Researcher: A binder at this site must cover oily side chains while accommodating the charged groups around them, which are costly to strip of water. The target is GABA(A) receptor-associated protein b: MTTTNSTEESSSGRSINTPEITQQRDPLLHLVAMKFQYKEEHPFEKRRSEGEKIRKKYPDRVPVIVEKAPKARIGDLDKKKYLVPSDLTVGQFYFLIRKRIHLRAEDALFFFVNNVIPPTSATMGLLYQEHHEEDFFLYIAYSDESVYGK

The starting design is a 64-residue minibinder: NEESEEEEEEGFTTFGKLLIFIFIKEHGNILIERAPERLQEIMDSDLSDSTKLKLLEELYKENQ

Here is the predicted structure of the unmutated complex.
Amino acid sequence: MTTTNSTEESSSGRSINTPEITQQRDPLLHLVAMKFQYKEEHPFEKRRSEGEKIRKKYPDRVPVIVEKAPKARIGDLDKKKYLVPSDLTVGQFYFLIRKRIHLRAEDALFFFVNNVIPPTSATMGLLYQEHHEEDFFLYIAYSDESVYGK
Amino acid sequence: NEESEEEEEEGFTTFGKLLIFIFIKEHGNILIERAPERLQEIMDSDLSDSTKLKLLEELYKENQ
């Protein structure tokens, strides 16, 4: 089963019949899937069970995993799993995370959700509704750089 | 951890006092105007920060 899914999406190895690929698409390197250590440490079924339970118990809160982006040169968070009010704005969440990693006012901080920087005026509830994964968690990476993984 | 600005709920970190601070900064004026006694009672209580925040949110919804 393994060859089918990789060849369909990979564009390497074409023939005259080209495939696909074409391309040197250097922008595609910015679209590498975001990686979260939390998912490697916790099986999907356990994450989904927990996320579903917490959403039912606290319908006005959203569960969020927050991790440092690869290669980021910024302080670590000591906890990855957060429960925040749905009506908290992304800008207010920036404030909370900055305080927790002890950033100074001049230190840069960027969030990434599905490889894009979310708008600060959105609420965490809207972000959750639009971007939660099938385990019922919202995943956010943070970095000192405005491009994920750099 | 009592001196931290966090509290845990079901194994999740909830930011504790910082969430209360943000809530009061955003909504405290209306609560002081419309429900000052209950606001004071909540803020002076020995309840957890998570419980305080929930009560403050309910109070705000009742008074806006």

Modeller: Every structure and outcome here comes from computation, with nothing measured at the bench. Each variant makes swaps in the template, meaning the best binder so far.

Researcher: What do E8D, E10N, F12E and T13S do, along the binder's two short strands?

Modeller: They are predicted to diminish binding sharply, and no reliable pose emerges. Binder Phe12 had filled a pocket lined by target Ile54, Pro63, Leu83 and Phe137. Burying a carboxylate there is probably costly, though the other swaps may contribute.

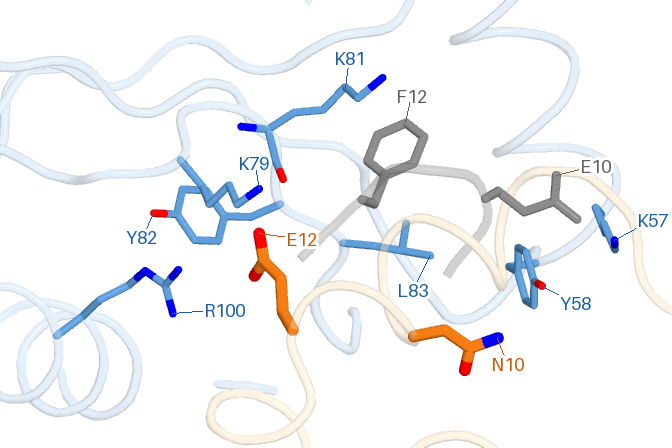
F12E and E10N overlaid on the template's pose (old side chains gray, new orange), with target residues including Lys57, Tyr82 and Leu83 in blue. Each close-up shows one of several predicted models, with close polar atoms joined by dashes; the text counts only contacts that most of the models share.

Researcher: What about E10D, between the strands, with E26Q in the first helix?

Modeller: The pair is favored by the calculation and becomes the template. Binder Asp10 keeps the salt bridge to target Lys57 and trades contact with Ile54 for a hydrogen bond to Tyr58. Position 26 only grazes target Gln92 either way, so the shorter acid is the likelier cause.

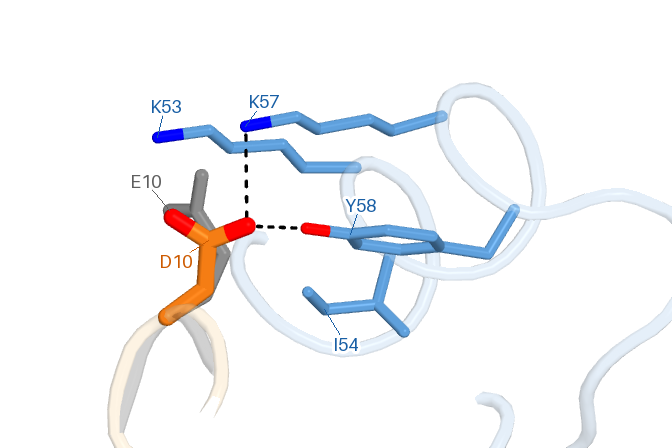
E10D beside target Ile54, Lys57 and Tyr58.

Researcher: And E9P, Q26K, L53I and E57Y?

Modeller: These are predicted to be strongly deleterious, leaving the binder's placement uncertain. Binder Glu9 had hydrogen-bonded to target Tyr58, and binder Glu57 had paired with target Arg61. Both acids are gone, and proline may also distort the first strand.

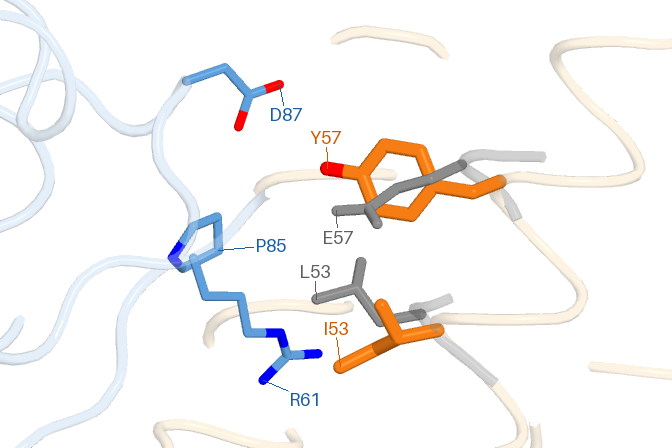
E57Y and L53I near target Arg61, Pro85 and Asp87.

Researcher: How do D49N and E57K fare in the third helix?

Modeller: They are predicted to boost binding, and both carry forward. Binder position 57 changes partners from target Arg61 to Asp87, while binder Glu9 takes up Arg61 and loses its hydrogen bond to target Tyr58. This rearrangement of charges plausibly helps, since position 49 makes no lasting contact before or after.

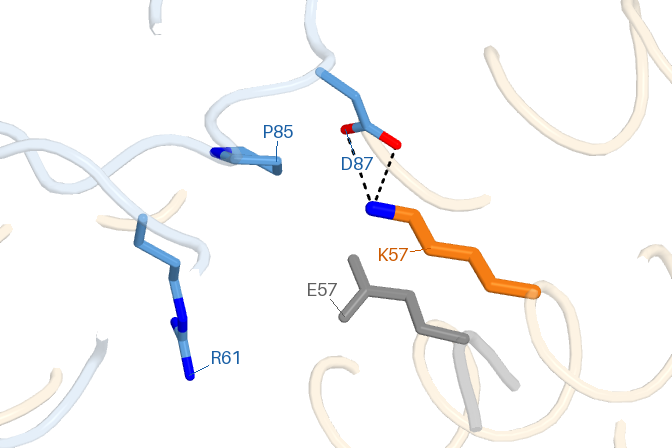
E57K with target Arg61, Pro85 and Asp87.

Researcher: What comes of F12V, T13K, L18Y and S50G?

Modeller: The variant is heavily disfavored by the calculation and has no trustworthy pose. Valine is hydrophobic, but may be too short for the pocket that binder Phe12 occupied. With simultaneous swaps, that remains an inference.

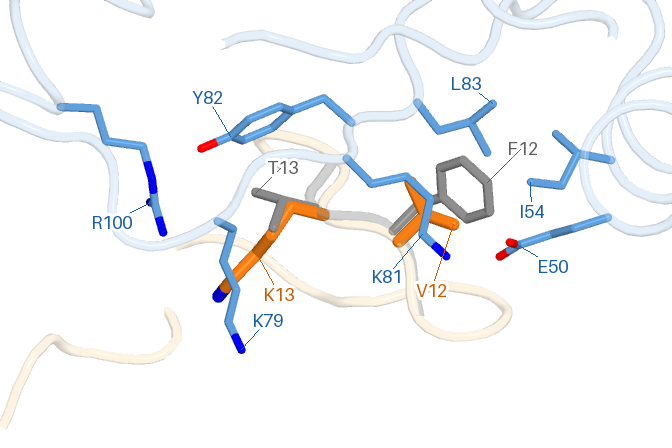
F12V and T13K among target Ile54, Lys81, Tyr82 and Leu83.

Researcher: And E9D with F12S?

Modeller: The pair is predicted to diminish binding greatly, with no dependable pose. A small, polar serine would leave the pocket mostly empty, and aspartate may fall short of target Arg61, the partner of binder Glu9.

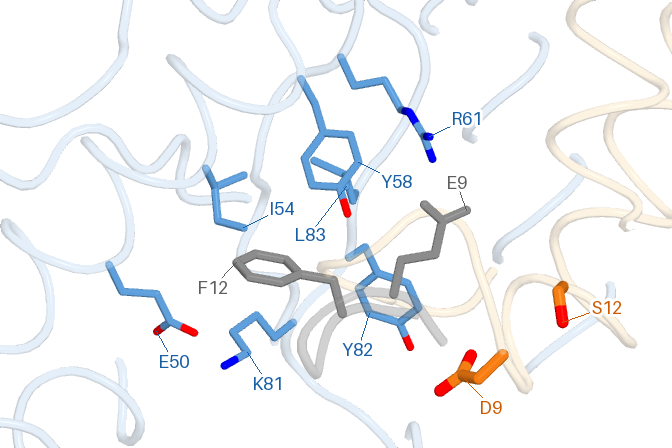
F12S and E9D overlaid on the template's pose, near target Ile54, Arg61 and Leu83.

Researcher: What happens with D10H, T14Y and F21E?

Modeller: They are predicted to be deleterious. Binder His10 touches target Ile54 and makes a backbone hydrogen bond with Lys81, but gives up the links to Lys57 and Tyr58. Binder Tyr14 leans on target Arg61, whose bridge to binder Glu9 disappears, and binder Glu21 finds no partner. The lost salt bridges may outweigh the gains.

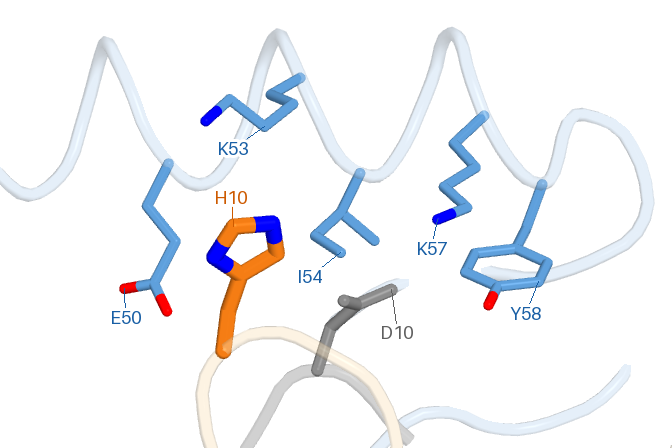
D10H beside target Ile54, Lys57 and Tyr58.

Researcher: What about F15L and L19V, where a loop leads into the first helix?

Modeller: This variant is disfavored by the calculation. Binder Leu15 retains target Tyr82 and Leu96 and adds Arg100, but loses Val84 and Phe93. Binder Val19 only skims the surface where leucine rested against target Pro85 and Leu88. The smaller side chains seem to fill this hydrophobic patch less well.

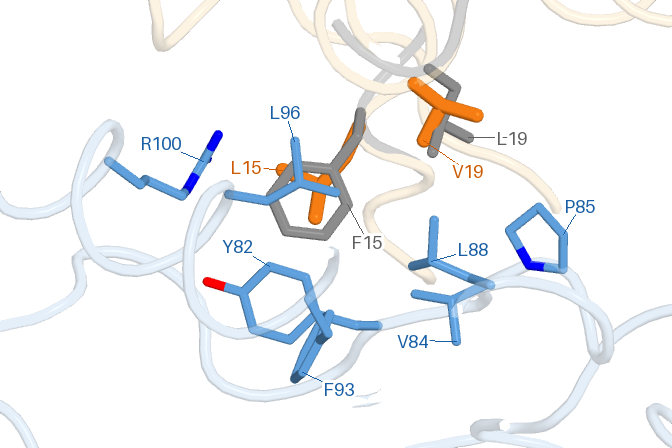
F15L and L19V near target Tyr82, Pro85, Phe93 and Leu96.

Researcher: And E9F with L18K?

Modeller: Together they are predicted to be highly deleterious, and the pose is unresolved. The swaps remove the acid paired with target Arg61 and put a positive charge where leucine touched target Leu96 and Lys99. Either could hurt.

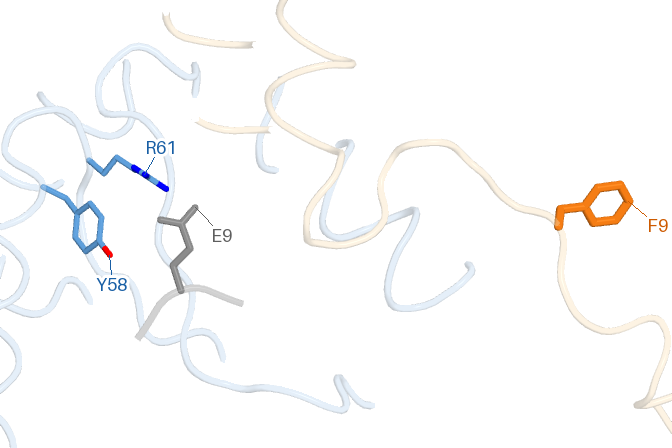
E9F overlaid on the template's pose, beside target Tyr58 and Arg61.

Researcher: How about E9G, D10E and Q26K?

Modeller: They are predicted to diminish binding substantially. Binder Gly9 cannot bridge to target Arg61, and binder Glu10 leaves target Lys57 and Tyr58 to sit near the like-charged Glu50. Position 26 also loses a hydrogen bond to target Gln92. Glycine's flexibility may let this stretch slip.

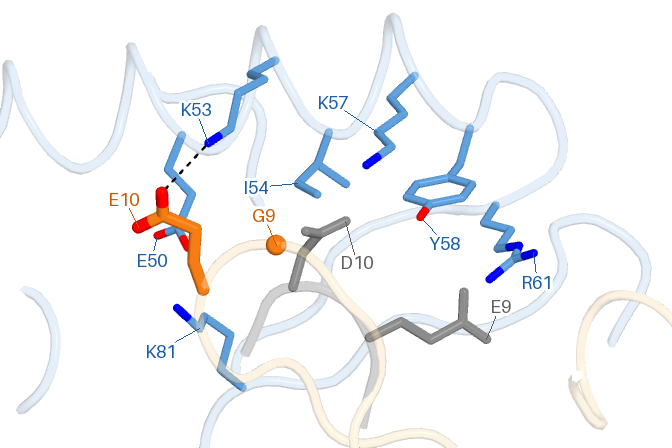
D10E and E9G among target Glu50, Lys57, Tyr58 and Arg61.

Researcher: What do E9L and K57R give?

Modeller: The pair is strongly disfavored by the calculation. Binder Arg57 preserves the bridge to target Asp87 and adds contact with Pro85. Binder Leu9 lies against target Tyr58 and Leu83 but cannot pair with Arg61, which suggests that hydrophobic contact is a poor substitute for that charge.

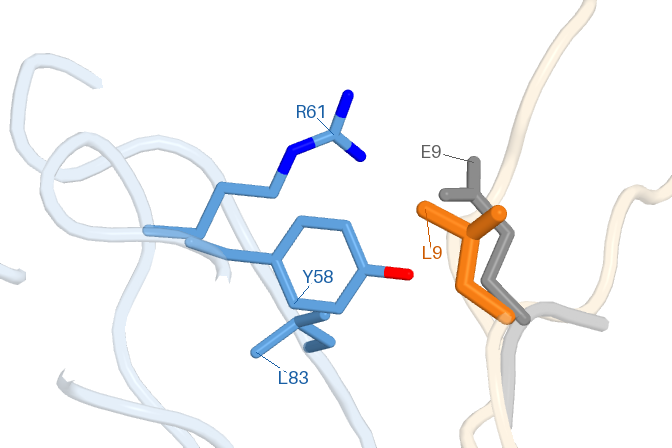
E9L with target Tyr58, Arg61 and Leu83.

Researcher: And T13K, L19P and Q26K?

Modeller: These are predicted to be beneficial and form the new template. Binder Lys13 keeps the backbone hydrogen bonds to target Lys81 and Leu83 and adds contact with Lys79 and Arg100, despite the like charges. Binder Pro19 and Lys26 come away from the target, but the pose shifts: binder Phe21 settles onto target Pro85 and Leu96, and binder Glu9 regains target Tyr58. Proline may reposition the first helix, though no swap is isolated.

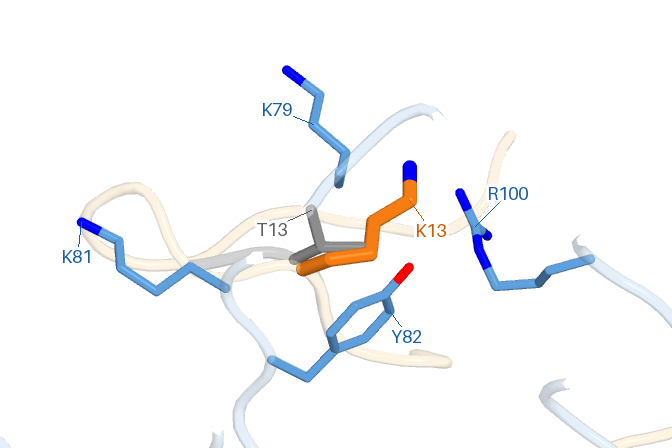
T13K beside target Lys79, Lys81, Tyr82 and Arg100.

Researcher: What about E6S and E9S?

Modeller: They are predicted to diminish binding. Position 6 has no steady partner in either form, whereas binder Ser9 forfeits both the hydrogen bond to target Tyr58 and the bridge to Arg61. That loss is the more plausible cause.

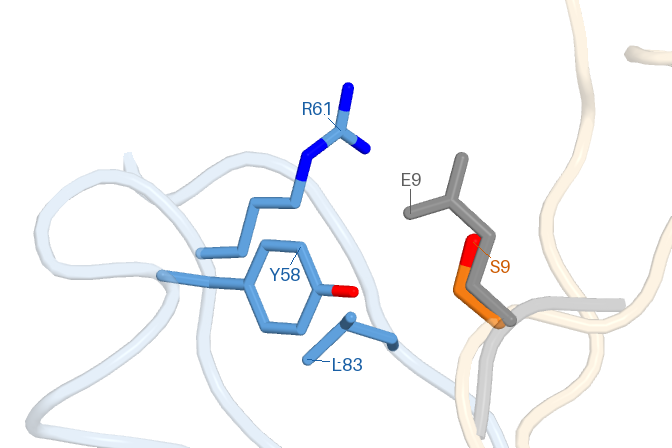
E9S near target Tyr58, Arg61 and Leu83.

Researcher: How does F12L with I20M compare?

Modeller: It is predicted to be neutral, so the template stays. Binder Leu12 loses target Glu50 and Phe137 but still meets Ile54, Pro63, Lys81, Tyr82 and Leu83, apparently filling enough of the pocket. Binder Met20 rests against target Lys99, as isoleucine did.

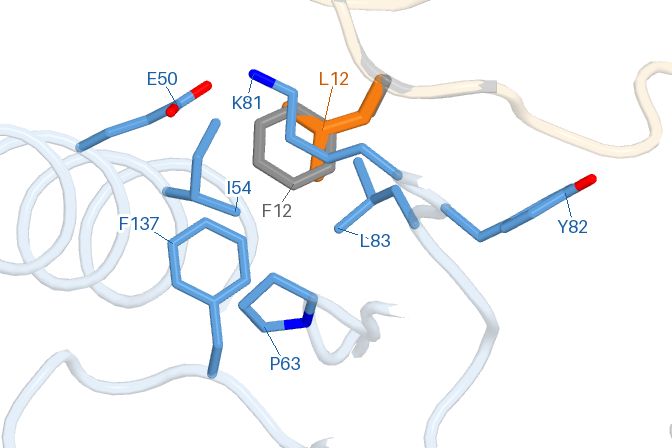
F12L among target Ile54, Pro63, Leu83 and Phe137.

Researcher: And D10M, F12W, N29Q and Q40W?

Modeller: The set is predicted to be severely deleterious, with no credible pose. Tryptophan may overfill the pocket, and methionine cannot form a salt bridge with target Lys57. Binder Asn29 and Gln40 had also hydrogen-bonded to target Thr89 and the Ala105 backbone, so several causes are possible.

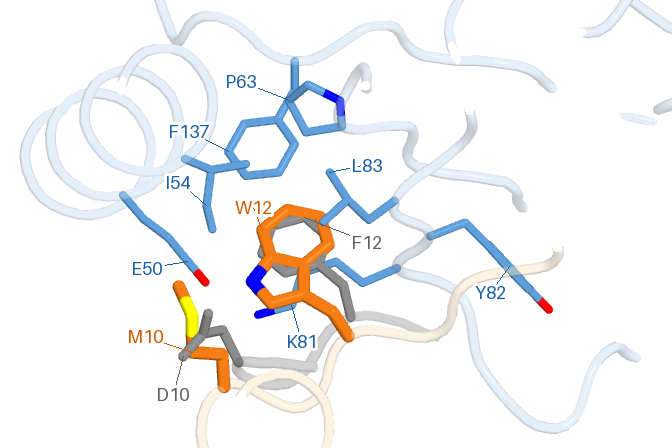
F12W and D10M near target Ile54, Pro63 and Phe137.

Researcher: What follows from D10N, K25R, I30E and E37D?

Modeller: The combination is disfavored by the calculation. Binder Asn10 hydrogen-bonds to target Lys57 and Tyr58 but lacks the charge for a salt bridge, which may explain the decline. Binder Arg25 reproduces lysine's contacts with target Pro85, Asp87 and Gln92, and positions 30 and 37 stay off the interface. Binder Gln40 also loses contact with target Arg98.

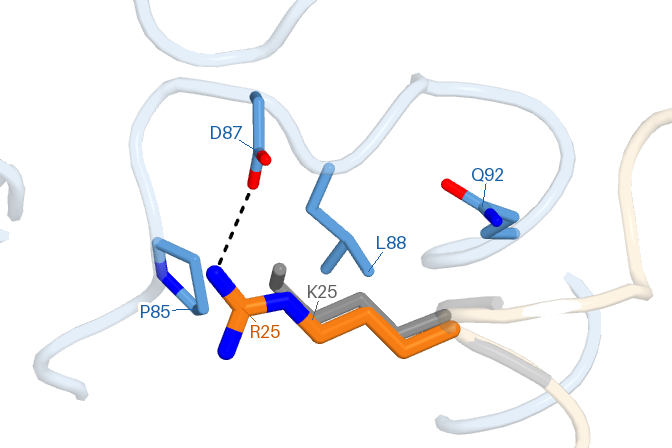
K25R beside target Pro85, Asp87 and Gln92.

Researcher: What about T14Q, with P36Y and Q40T in the second helix?

Modeller: These are predicted to diminish binding steeply. Binder Gln14 gains a hydrogen bond to target Arg61, but binder Glu9 loses its bridge there. Binder Tyr36 reaches target Phe95, while binder Thr40 hardly meets target Phe95 or Arg98 and drops the bond to Ala105. Binder Asp44 also leaves target Leu103 and Arg104, suggesting a loosened second helix.

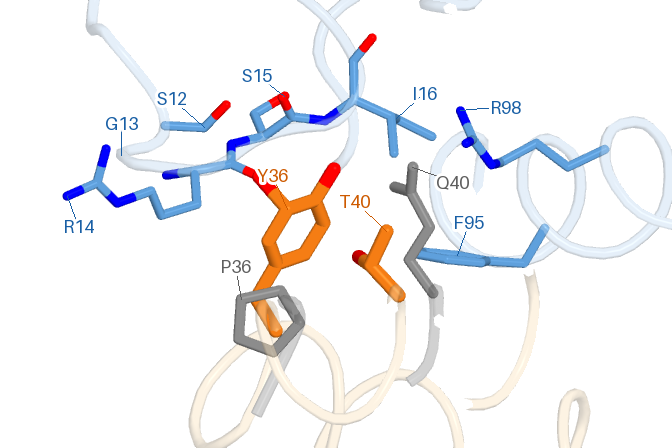
Q40T and P36Y near target Phe95 and Arg98.

Researcher: How do E6D, K13T, L18D and E58Q fare?

Modeller: They are predicted to boost binding and all enter the template. Binder Asp6 gains a salt bridge to target Arg100, while binder Thr13 removes a positive charge near that arginine and keeps the backbone pairing. Binder Asp18 brushes target Lys99, and position 58 stays out of contact. Better charge matching is a reasonable explanation for the set.

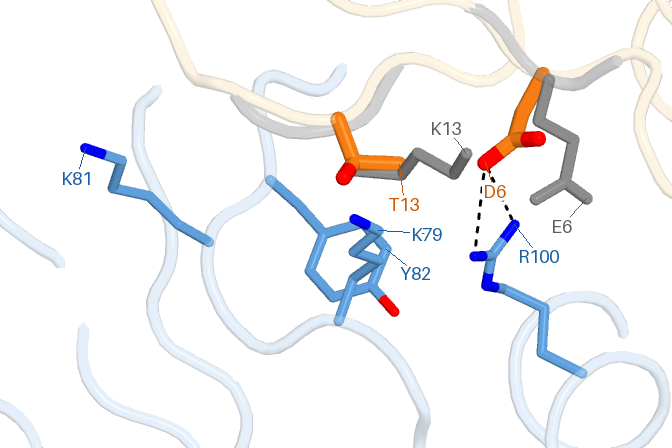
K13T and E6D with target Lys79, Tyr82 and Arg100.

Researcher: And D10E with T13K?

Modeller: The calculation shows no real preference, so the template stands. Binder Glu10 bridges to target Lys53 and Lys57 but loses Tyr58, and binder Lys13 again approaches target Arg100. Binder Glu5 gains target Lys99 as binder Glu9 loses target Arg61. The changes appear to cancel.

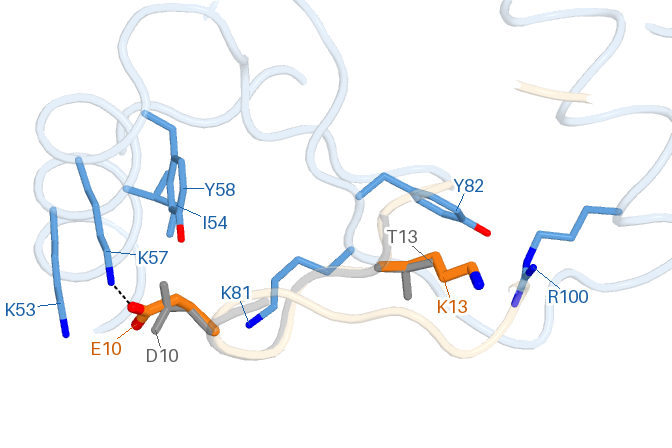
T13K and D10E near target Lys53, Lys57, Tyr58 and Arg100.

Researcher: Which design comes out best overall?

Modeller: The one carrying E6D, E10D, L18D, L19P, E26K, D49N, E57K and E58Q relative to the start. It is predicted to bind far better than the starting design, with a confidently modelled interface. Its sequence is: NEESEDEEEDGFTTFGKDPIFIFIKKHGNILIERAPERLQEIMDSDLSNSTKLKLLKQLYKENQ

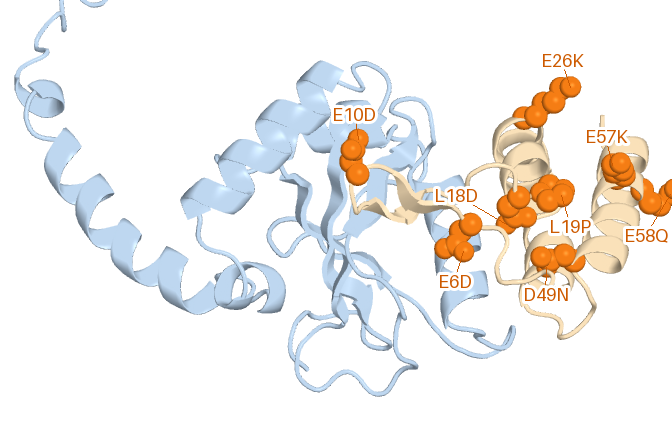
The final complex, with the target pale blue, the binder pale orange and side chains that differ from the start as orange spheres.

Researcher: So what does this target want from a binder?

Modeller: The predictions favor a strand whose backbone at position 13 pairs with target Lys81 and Leu83, flanked by hydrophobic anchors: phenylalanine or perhaps leucine at 12, and phenylalanine at 15. Around these they favor acids, with binder Asp6, Glu8, Glu9 and Asp10 facing target Arg100, Lys79, Arg61 and Lys57, respectively.

The helices extend the modelled interface. Binder Phe21, Ile24, Ile32, Leu39 and Met43 cover the surface around target Phe95 and Leu96. Binder Lys25 and Asp44 pair with target Asp87 and Arg98, while binder Asn29 and Gln40 supply hydrogen bonds.

The calculations argue against small, charged or oversized residues at 12, replacing the glutamate at 9, removing the charge at 10, and disturbing binder Gln40. Because every variant combines swaps, each of these preferences is an inference.